# Substitutions in a minibinder against RecX

A glycine set within a helix, with no side chain to cover it, marks this site on the regulatory protein RecX from Actinomycetota. Leucines, alanine and several charged residues lie around it, and a 63-residue minibinder faces it with two helices. All structures and outcomes here are computed, and none comes from an experiment.

Target sequence: MIPERTAEDEAQKAAMERAGRLLAARPRTESELRRRLSAAGLETGVVDDALGRLTQLGLVDDGAFARQWVEERSRKPGKSSRALRAELRSKGVDGDVVEEAVEACRDGDERRAEEAAARWVRRVSGLPVAAQAQKIVAMLVRRGFDTEVARSATRAVLPPEGWE

Starting binder, the first lead: QERDEARARAEQRLEEIRSLLKFFLRAAANSPSGNRSGSRHLQRLIFRLLKEYFKYFKEYARV

The two are predicted to dock like this:
Amino acid sequence: MIPERTAEDEAQKAAMERAGRLLAARPRTESELRRRLSAAGLETGVVDDALGRLTQLGLVDDGAFARQWVEERSRKPGKSSRALRAELRSKGVDGDVVEEAVEACRDGDERRAEEAAARWVRRVSGLPVAAQAQKIVAMLVRRGFDTEVARSATRAVLPPEGWE
Amino acid sequence: QERDEARARAEQRLEEIRSLLKFFLRAAANSPSGNRSGSRHLQRLIFRLLKEYFKYFKEYARV
Repeated sequence: MIPERTAEDEAQKAAMERAGRLLAARPRTESELRRRLSAAGLETGVVDDALGRLTQLGLVDDGAFARQWVEERSRKPGKSSRALRAELRSKGVDGDVVEEAVEACRDGDERRAEEAAARWVRRVSGLPVAAQAQKIVAMLVRRGFDTEVARSATRAVLPPEGWE
Repeated sequence: QERDEARARAEQRLEEIRSLLKFFLRAAANSPSGNRSGSRHLQRLIFRLLKEYFKYFKEYARV
């Protein structure tokens, strides 16, 4: 009675529905979705089609996932880029995508860090330049900027004269 | 006849998008107050689906 194509359409619909529920709960990588859909007993071809469709719709995007992951965790002092890379790789994000996200977040953070450093220069302007640099770097690290970003931003607002 | 097939494909894609929107909108309505990260996530998903919905709606209207 029911054609074989109708059975495939129902399997695809079930895959999209389950993926939608998973995505509604929280951001997920393609790898996690593949694992969860396969564990639900869906055939590999059905899972591949669903993930392709979700990617086409922009609902699965490991680049966006990685960028958000790095951004949210770069606000904690002490989290190393090595740790962030390992975390993203453990979630199944491709290495090229991981590196792109780390570099993209660093570029945006450099601009943010420079703007913050420039504001702080006025507050510490009565100190020797070396002391100004130390306070600005410490403030930026406390706000979650990577140490190298903090140092670069500080050099951008306090020329290296007197603190080299 | 080709027009009918194109219309059927567009209708299928629109229904798929509506089904996903239903899940995301229901999740957003049930989200606890103050969960800003979860709220932004759902808003991004809903926004992306609305963009795709209007894309296929324009194709549907032309067919």

## 1. Positions 17, 23, 24 and 52

The first variant changes binder isoleucine 17 to alanine, phenylalanine 23 to leucine, phenylalanine 24 to tyrosine and glutamate 52 to aspartate. Ile17 and Glu52 touch target Leu57, Phe23 meets target Glu17 and Arg21, and Phe24 covers target Gly20, Leu23, Ala24 and Leu59.

For predicted binding, the combination is very harmful. Ala17 loses its contact, while Tyr24 hydrogen-bonds to the target's Gly20 backbone but leaves target Leu23. Reduced nonpolar packing may be responsible, though no substitution is isolated.

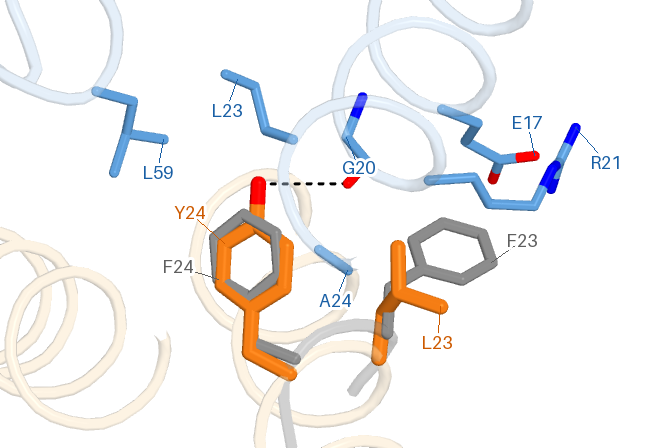
Phenylalanine 24 to tyrosine and phenylalanine 23 to leucine near target Gly20, Arg21 and Leu59, with old side chains gray, new ones orange and the target blue. The close-ups each come from a single predicted structure, whose polar contacts are dashed; the description keeps to bonds found in a majority of the models.

## 2. Position 56

Tyrosine 56 to phenylalanine alters a binder residue that only grazes target Gln56. The variant is predicted to grip about as firmly as the current lead. Phe56 makes no lasting contact, so the hydroxyl appears dispensable.

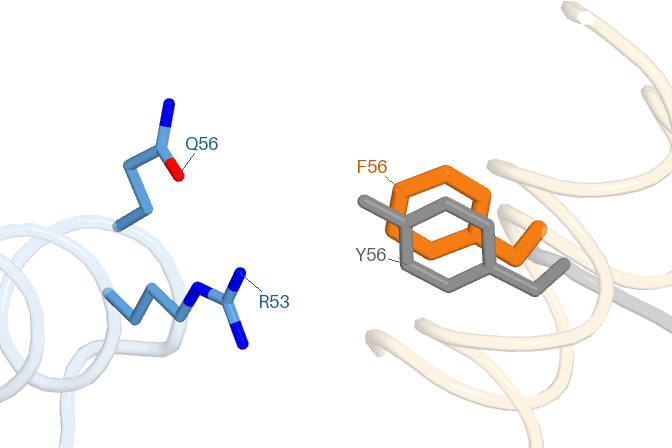
Tyrosine 56 to phenylalanine near target Arg53 and Gln56.

## 3. Position 24

Phenylalanine 24 to arginine replaces the binder ring lying over target Gly20, Leu23, Ala24 and Leu59. Predicted recognition is far poorer than in the current lead. The variant cannot be placed reliably on the target, plausibly because this nonpolar patch offers little compensation for burying a charge.

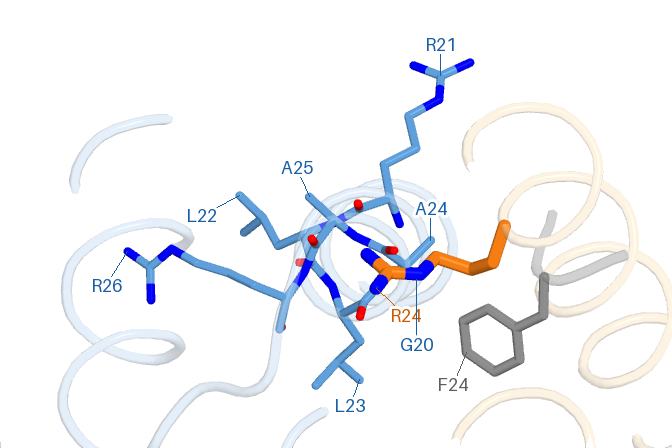
Phenylalanine 24 to arginine, overlaid on the earlier pose, near target Gly20, Leu23 and Ala24.

## 4. Positions 16, 20, 48 and 56

This variant changes glutamate 16 to glutamine, leucine 20 to isoleucine, arginine 48 to lysine and tyrosine 56 to methionine. Binder Glu16 touches target Met16 and forms a salt bridge with target Arg53, and binder Arg48 hydrogen-bonds to the target's Gly58 backbone. The other two are marginal contacts.

The predicted affinity declines. Gln16 hydrogen-bonds to target Arg53, Ile20 meets target Leu59, and Lys48 keeps the backbone bond. Losing the charge pair may contribute, as may the loss of binder Phe24's contact with target Leu23.

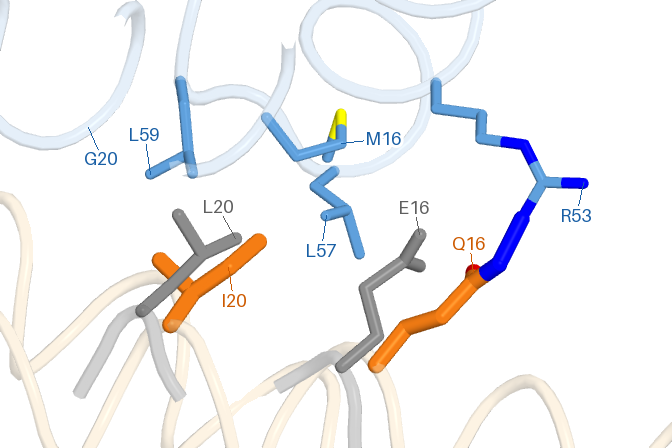
Glutamate 16 to glutamine and leucine 20 to isoleucine near target Met16, Arg53 and Leu59.

## 5. Positions 16, 23, 37 and 42

Glutamate 16 to isoleucine, phenylalanine 23 to isoleucine, serine 37 to glutamate and leucine 42 to phenylalanine are combined. In order, the original residues pair with target Arg53, rest on target Glu17 and Arg21, brush target Gln68 and Glu72, and touch target Ala24.

Modelled association is disfavored relative to the current lead. Ile23 adds contact with target Gly20, but the salt bridge disappears, Glu37 approaches the like-charged target Glu72, and binder Phe42 and Leu45 disengage. Any of these could contribute.

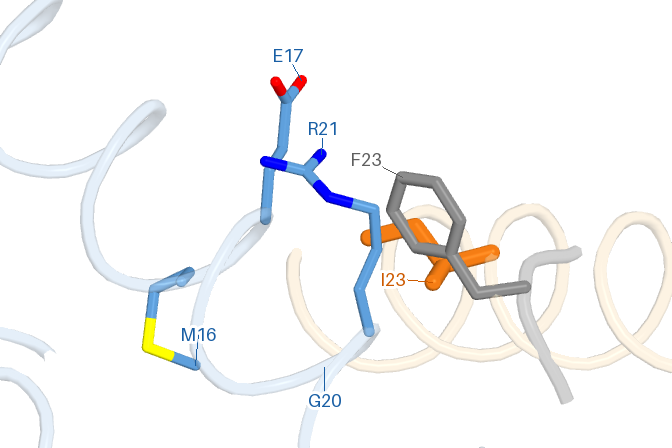
Phenylalanine 23 to isoleucine near target Glu17, Gly20 and Arg21.

## 6. Position 23

Phenylalanine 23 to isoleucine is now tested alone, at the binder position facing target Glu17 and Arg21. The predicted effect on binding is favorable, and this variant becomes the current lead.

Ile23 keeps the same partners, while binder Ser19 gains a hydrogen bond to target Glu17 and binder Leu20 settles against target Met16. The smaller side chain may let the first helix seat better. The previous variant's decline therefore probably arose from its other substitutions.

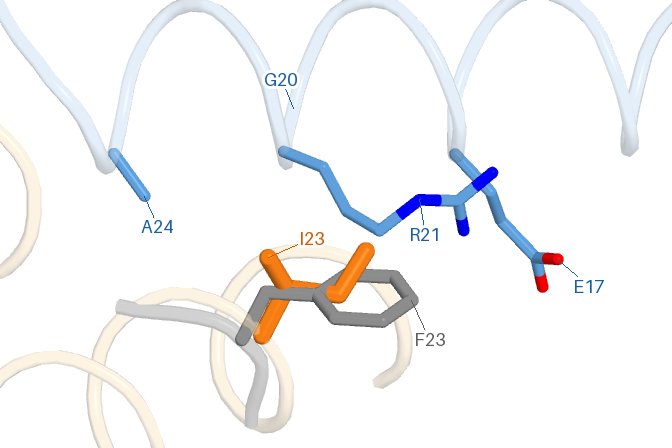
Phenylalanine 23 to isoleucine near target Glu17, Arg21 and Ala24.

## 7. Position 1

Glutamine 1 to glycine changes the binder's first residue, which has no stable target contact. For predicted binding, the substitution is inconsequential. Glycine likewise stays clear of the interface.

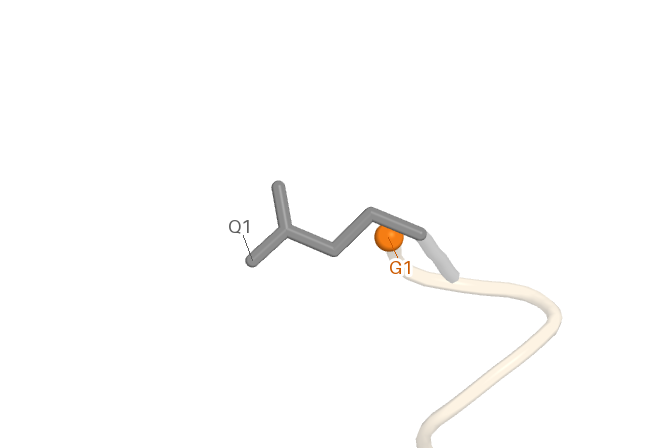
Glutamine 1 to glycine, with no target residue close enough to draw.

## 8. Positions 19, 24, 27 and 45

This variant changes serine 19 to leucine, phenylalanine 24 to leucine, alanine 27 to tyrosine and leucine 45 to phenylalanine. Ser19 bonds to target Glu17, Phe24 covers target Gly20, Ala24 and Leu59, Ala27 skims target Ala24, and Leu45 meets target Leu23 and Leu59.

The resulting binder is expected to grip about as firmly as the current lead, which is retained. Leu24 reaches only target Ala24, but Tyr27 lies against target Ala24 and Ala25, and Phe45 keeps its predecessor's partners. Added packing may offset the smaller residue at 24.

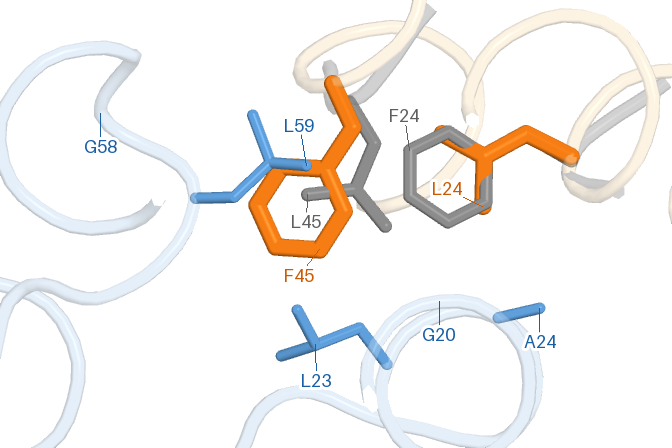
Phenylalanine 24 to leucine and leucine 45 to phenylalanine near target Leu23, Ala24 and Leu59.

## 9. Position 41

Histidine 41 to isoleucine replaces a binder ring that hydrogen-bonds to the target's Leu23 backbone and leans on its loop residues Arg26 and Pro27. Predicted recognition is poorer than in the current lead. Ile41 touches only target Pro27 and has no side-chain donor, which likely explains the decline.

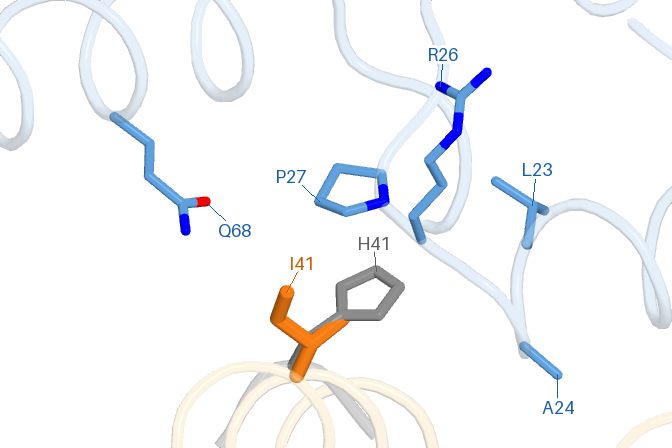
Histidine 41 to isoleucine near target Leu23, Arg26 and Pro27.

## 10. Positions 16, 42, 45 and 48

Glutamate 16 to alanine, leucine 42 to tyrosine, leucine 45 to alanine and arginine 48 to alanine are combined. On the target, the original residues engage Met16 and Arg53, Ala24, Leu23 and Leu59, and Gly58 and Leu59, respectively.

The computed affinity declines sharply. Of the new residues, only Ala45 retains even a faint contact, with target Leu59. Stripping polar and nonpolar interactions from both helices at once probably accounts for the loss.

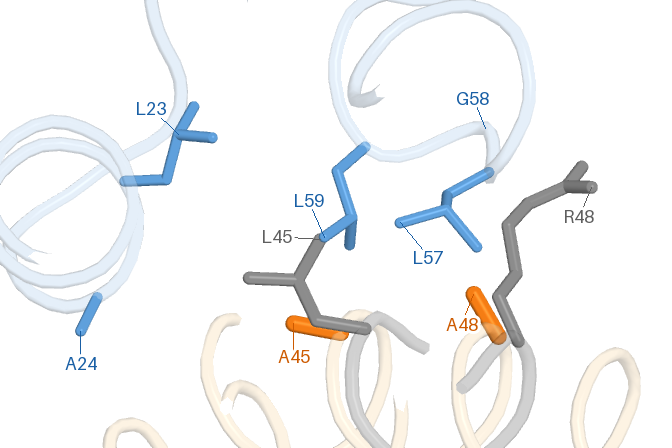
Arginine 48 to alanine and leucine 45 to alanine near target Leu23, Gly58 and Leu59.

## 11. Position 48

Arginine 48 to leucine replaces a binder residue that bonds to the target's Gly58 backbone and touches target Leu59. Predicted association is on par with the current lead. Leu48 keeps only the Leu59 contact, suggesting that the hydrogen bond is not essential.

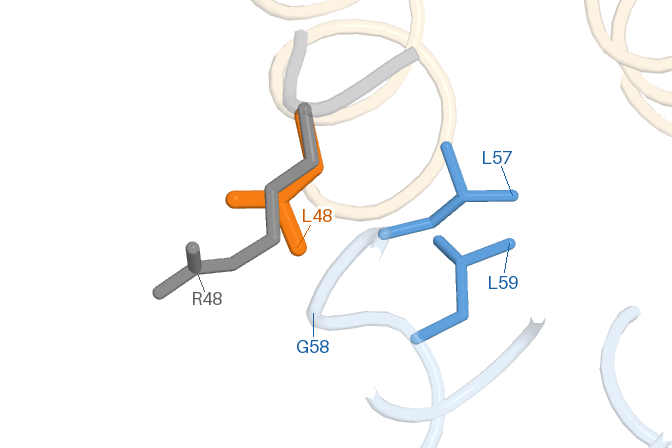
Arginine 48 to leucine near target Leu57, Gly58 and Leu59.

## 12. Positions 11, 19, 41 and 60

This variant changes glutamate 11 to isoleucine, serine 19 to arginine, histidine 41 to tyrosine and tyrosine 60 to leucine. Ser19 bonds to target Glu17, His41 engages target Leu23, Arg26 and Pro27, and the other two lie off the interface.

The predicted effect is favorable, and all four substitutions pass into the current lead. Tyr41 hydrogen-bonds to the backbones of target Leu23 and Arg26 while resting against both and Pro27. Arg19 touches target Lys13 despite their like charges, and Ile11 and Leu60 make no lasting contact. The longer polar ring at 41 is a plausible source of the gain, but it is not tested alone.

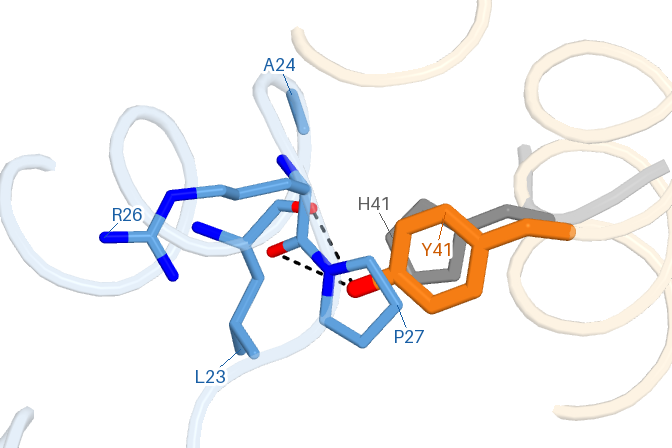
Histidine 41 to tyrosine near target Leu23, Arg26 and Pro27.

## 13. Positions 16, 27, 49 and 52

Glutamate 16 to methionine, alanine 27 to tryptophan, leucine 49 to histidine and glutamate 52 to tyrosine are combined. Glu16 pairs with target Arg53, Ala27 skims target Ala24, Leu49 meets target Leu57 and Leu59, and Glu52 touches target Leu57.

For predicted binding, the set is very harmful. No dependable binding mode emerges, so the cause is uncertain. Candidates include the missing charge pair, crowding by large rings, and a polar histidine facing leucines.

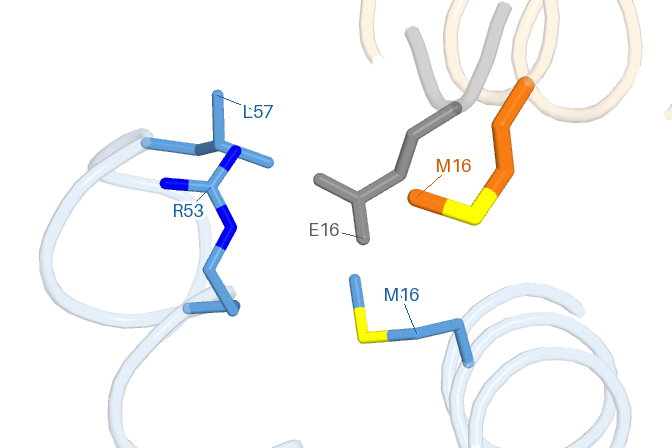
Glutamate 16 to methionine, overlaid on the earlier pose, near target Met16, Arg53 and Leu57.

## 14. Position 15

Glutamate 15 to glutamine removes a binder charge that has no steady target partner. The modelled grip is about as firm as the current lead's. Gln15 also stays off the interface.

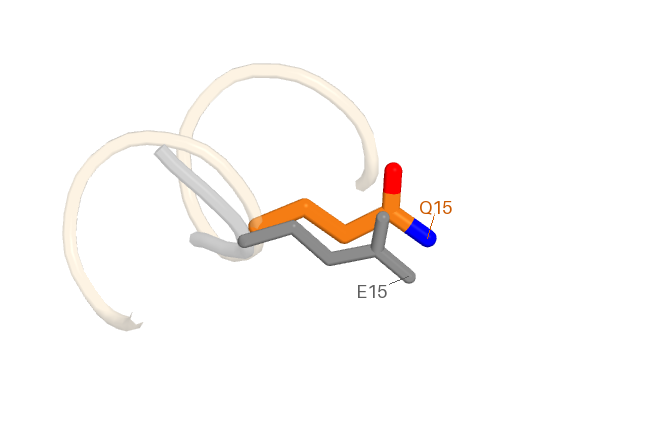
Glutamate 15 to glutamine, with no target residue close enough to draw.

## 15. Position 30

Asparagine 30 to arginine adds charge at a binder position without lasting target contact. Predicted recognition roughly equals that of the current lead. Arg30 finds no partner either.

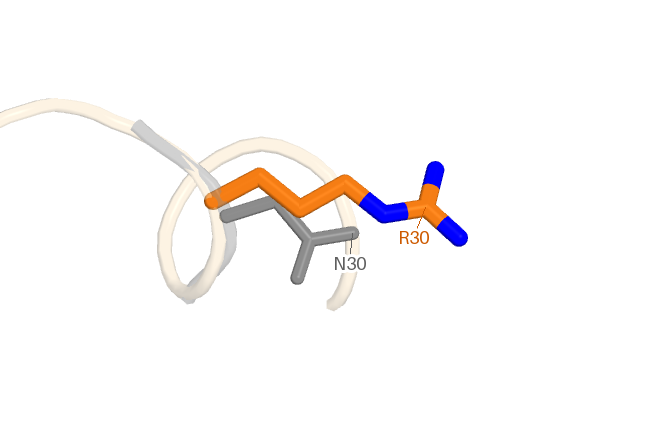
Asparagine 30 to arginine, with no target residue close enough to draw.

## 16. Position 12

Glutamine 12 to tyrosine enlarges a binder residue that grazes target Asp9. The predicted affinity holds steady. Tyr12 only brushes target Asp9 and Gln12, and a new hydrogen bond from binder Tyr56 to target Arg53 brings no evident benefit.

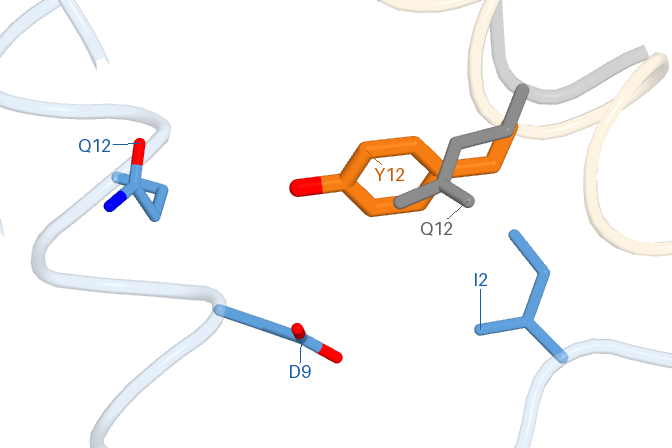
Glutamine 12 to tyrosine near target Ile2, Asp9 and Gln12.

## 17. Position 48

Arginine 48 to lysine is tested alone, at the binder residue bonded to the target's Gly58 backbone. Computed association is on par with the current lead. Lys48 preserves the bond and the packing, so this substitution is unlikely to explain the decline in variant 4.

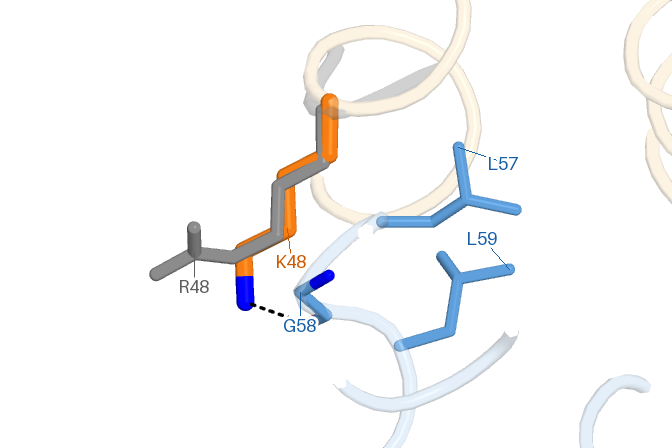
Arginine 48 to lysine near target Leu57, Gly58 and Leu59.

## 18. Position 13

Arginine 13 to alanine shortens a binder residue lying against the like-charged target Arg53. The predicted effect is neutral, and the current lead stands. Ala13 loses the contact, so reduced repulsion may balance reduced packing.

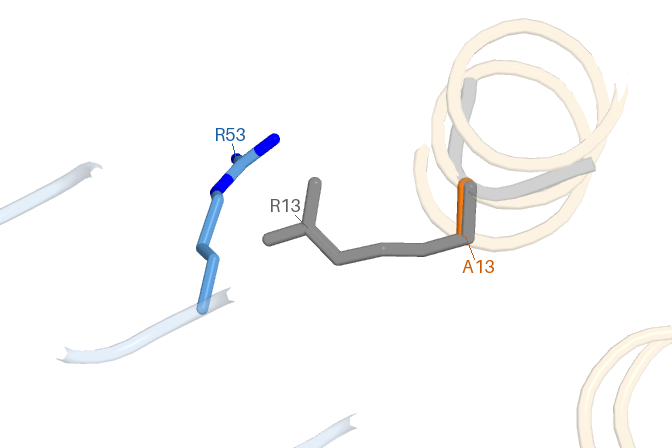
Arginine 13 to alanine near target Arg53.

## The final design and what RecX favors

The best design is variant 12, carrying Ile11, Arg19, Ile23, Tyr41 and Leu60. It is predicted to bind far better than the starting binder, with a confidently modelled interface.

Final binder: QERDEARARAIQRLEEIRRLLKIFLRAAANSPSGNRSGSRYLQRLIFRLLKEYFKYFKELARV

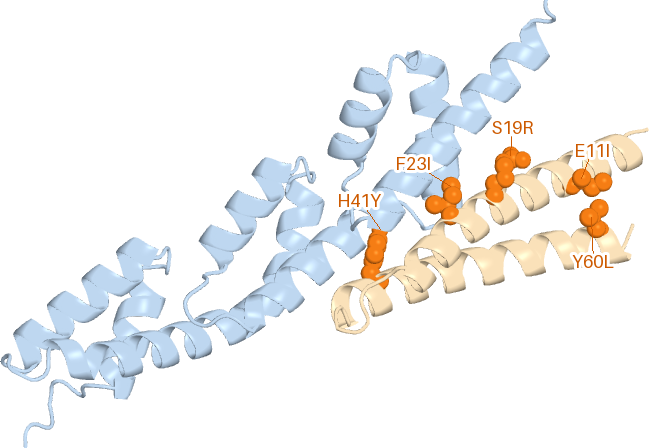
The final complex, with the target pale blue, the binder pale orange and side chains that differ from the start as orange spheres.

The predictions favor a nonpolar center, with binder Phe24 over target Gly20, Leu23, Ala24 and Leu59, supported by binder Ile17, Leu42, Leu45 and Leu49. At binder position 23, isoleucine is preferred to phenylalanine.

At the edges, they favor a hydrogen-bonding ring at binder position 41, with tyrosine in the best design, and glutamate at 16 opposite target Arg53. Every variant lacking that glutamate fares worse, though each also carries other substitutions. Binder position 48 accepts arginine, lysine or leucine, and the single substitutions at 1, 12, 13, 15, 30 and 56 matter little.

The predictions argue against arginine at binder position 24, isoleucine at 41, and shortening several interface side chains at once.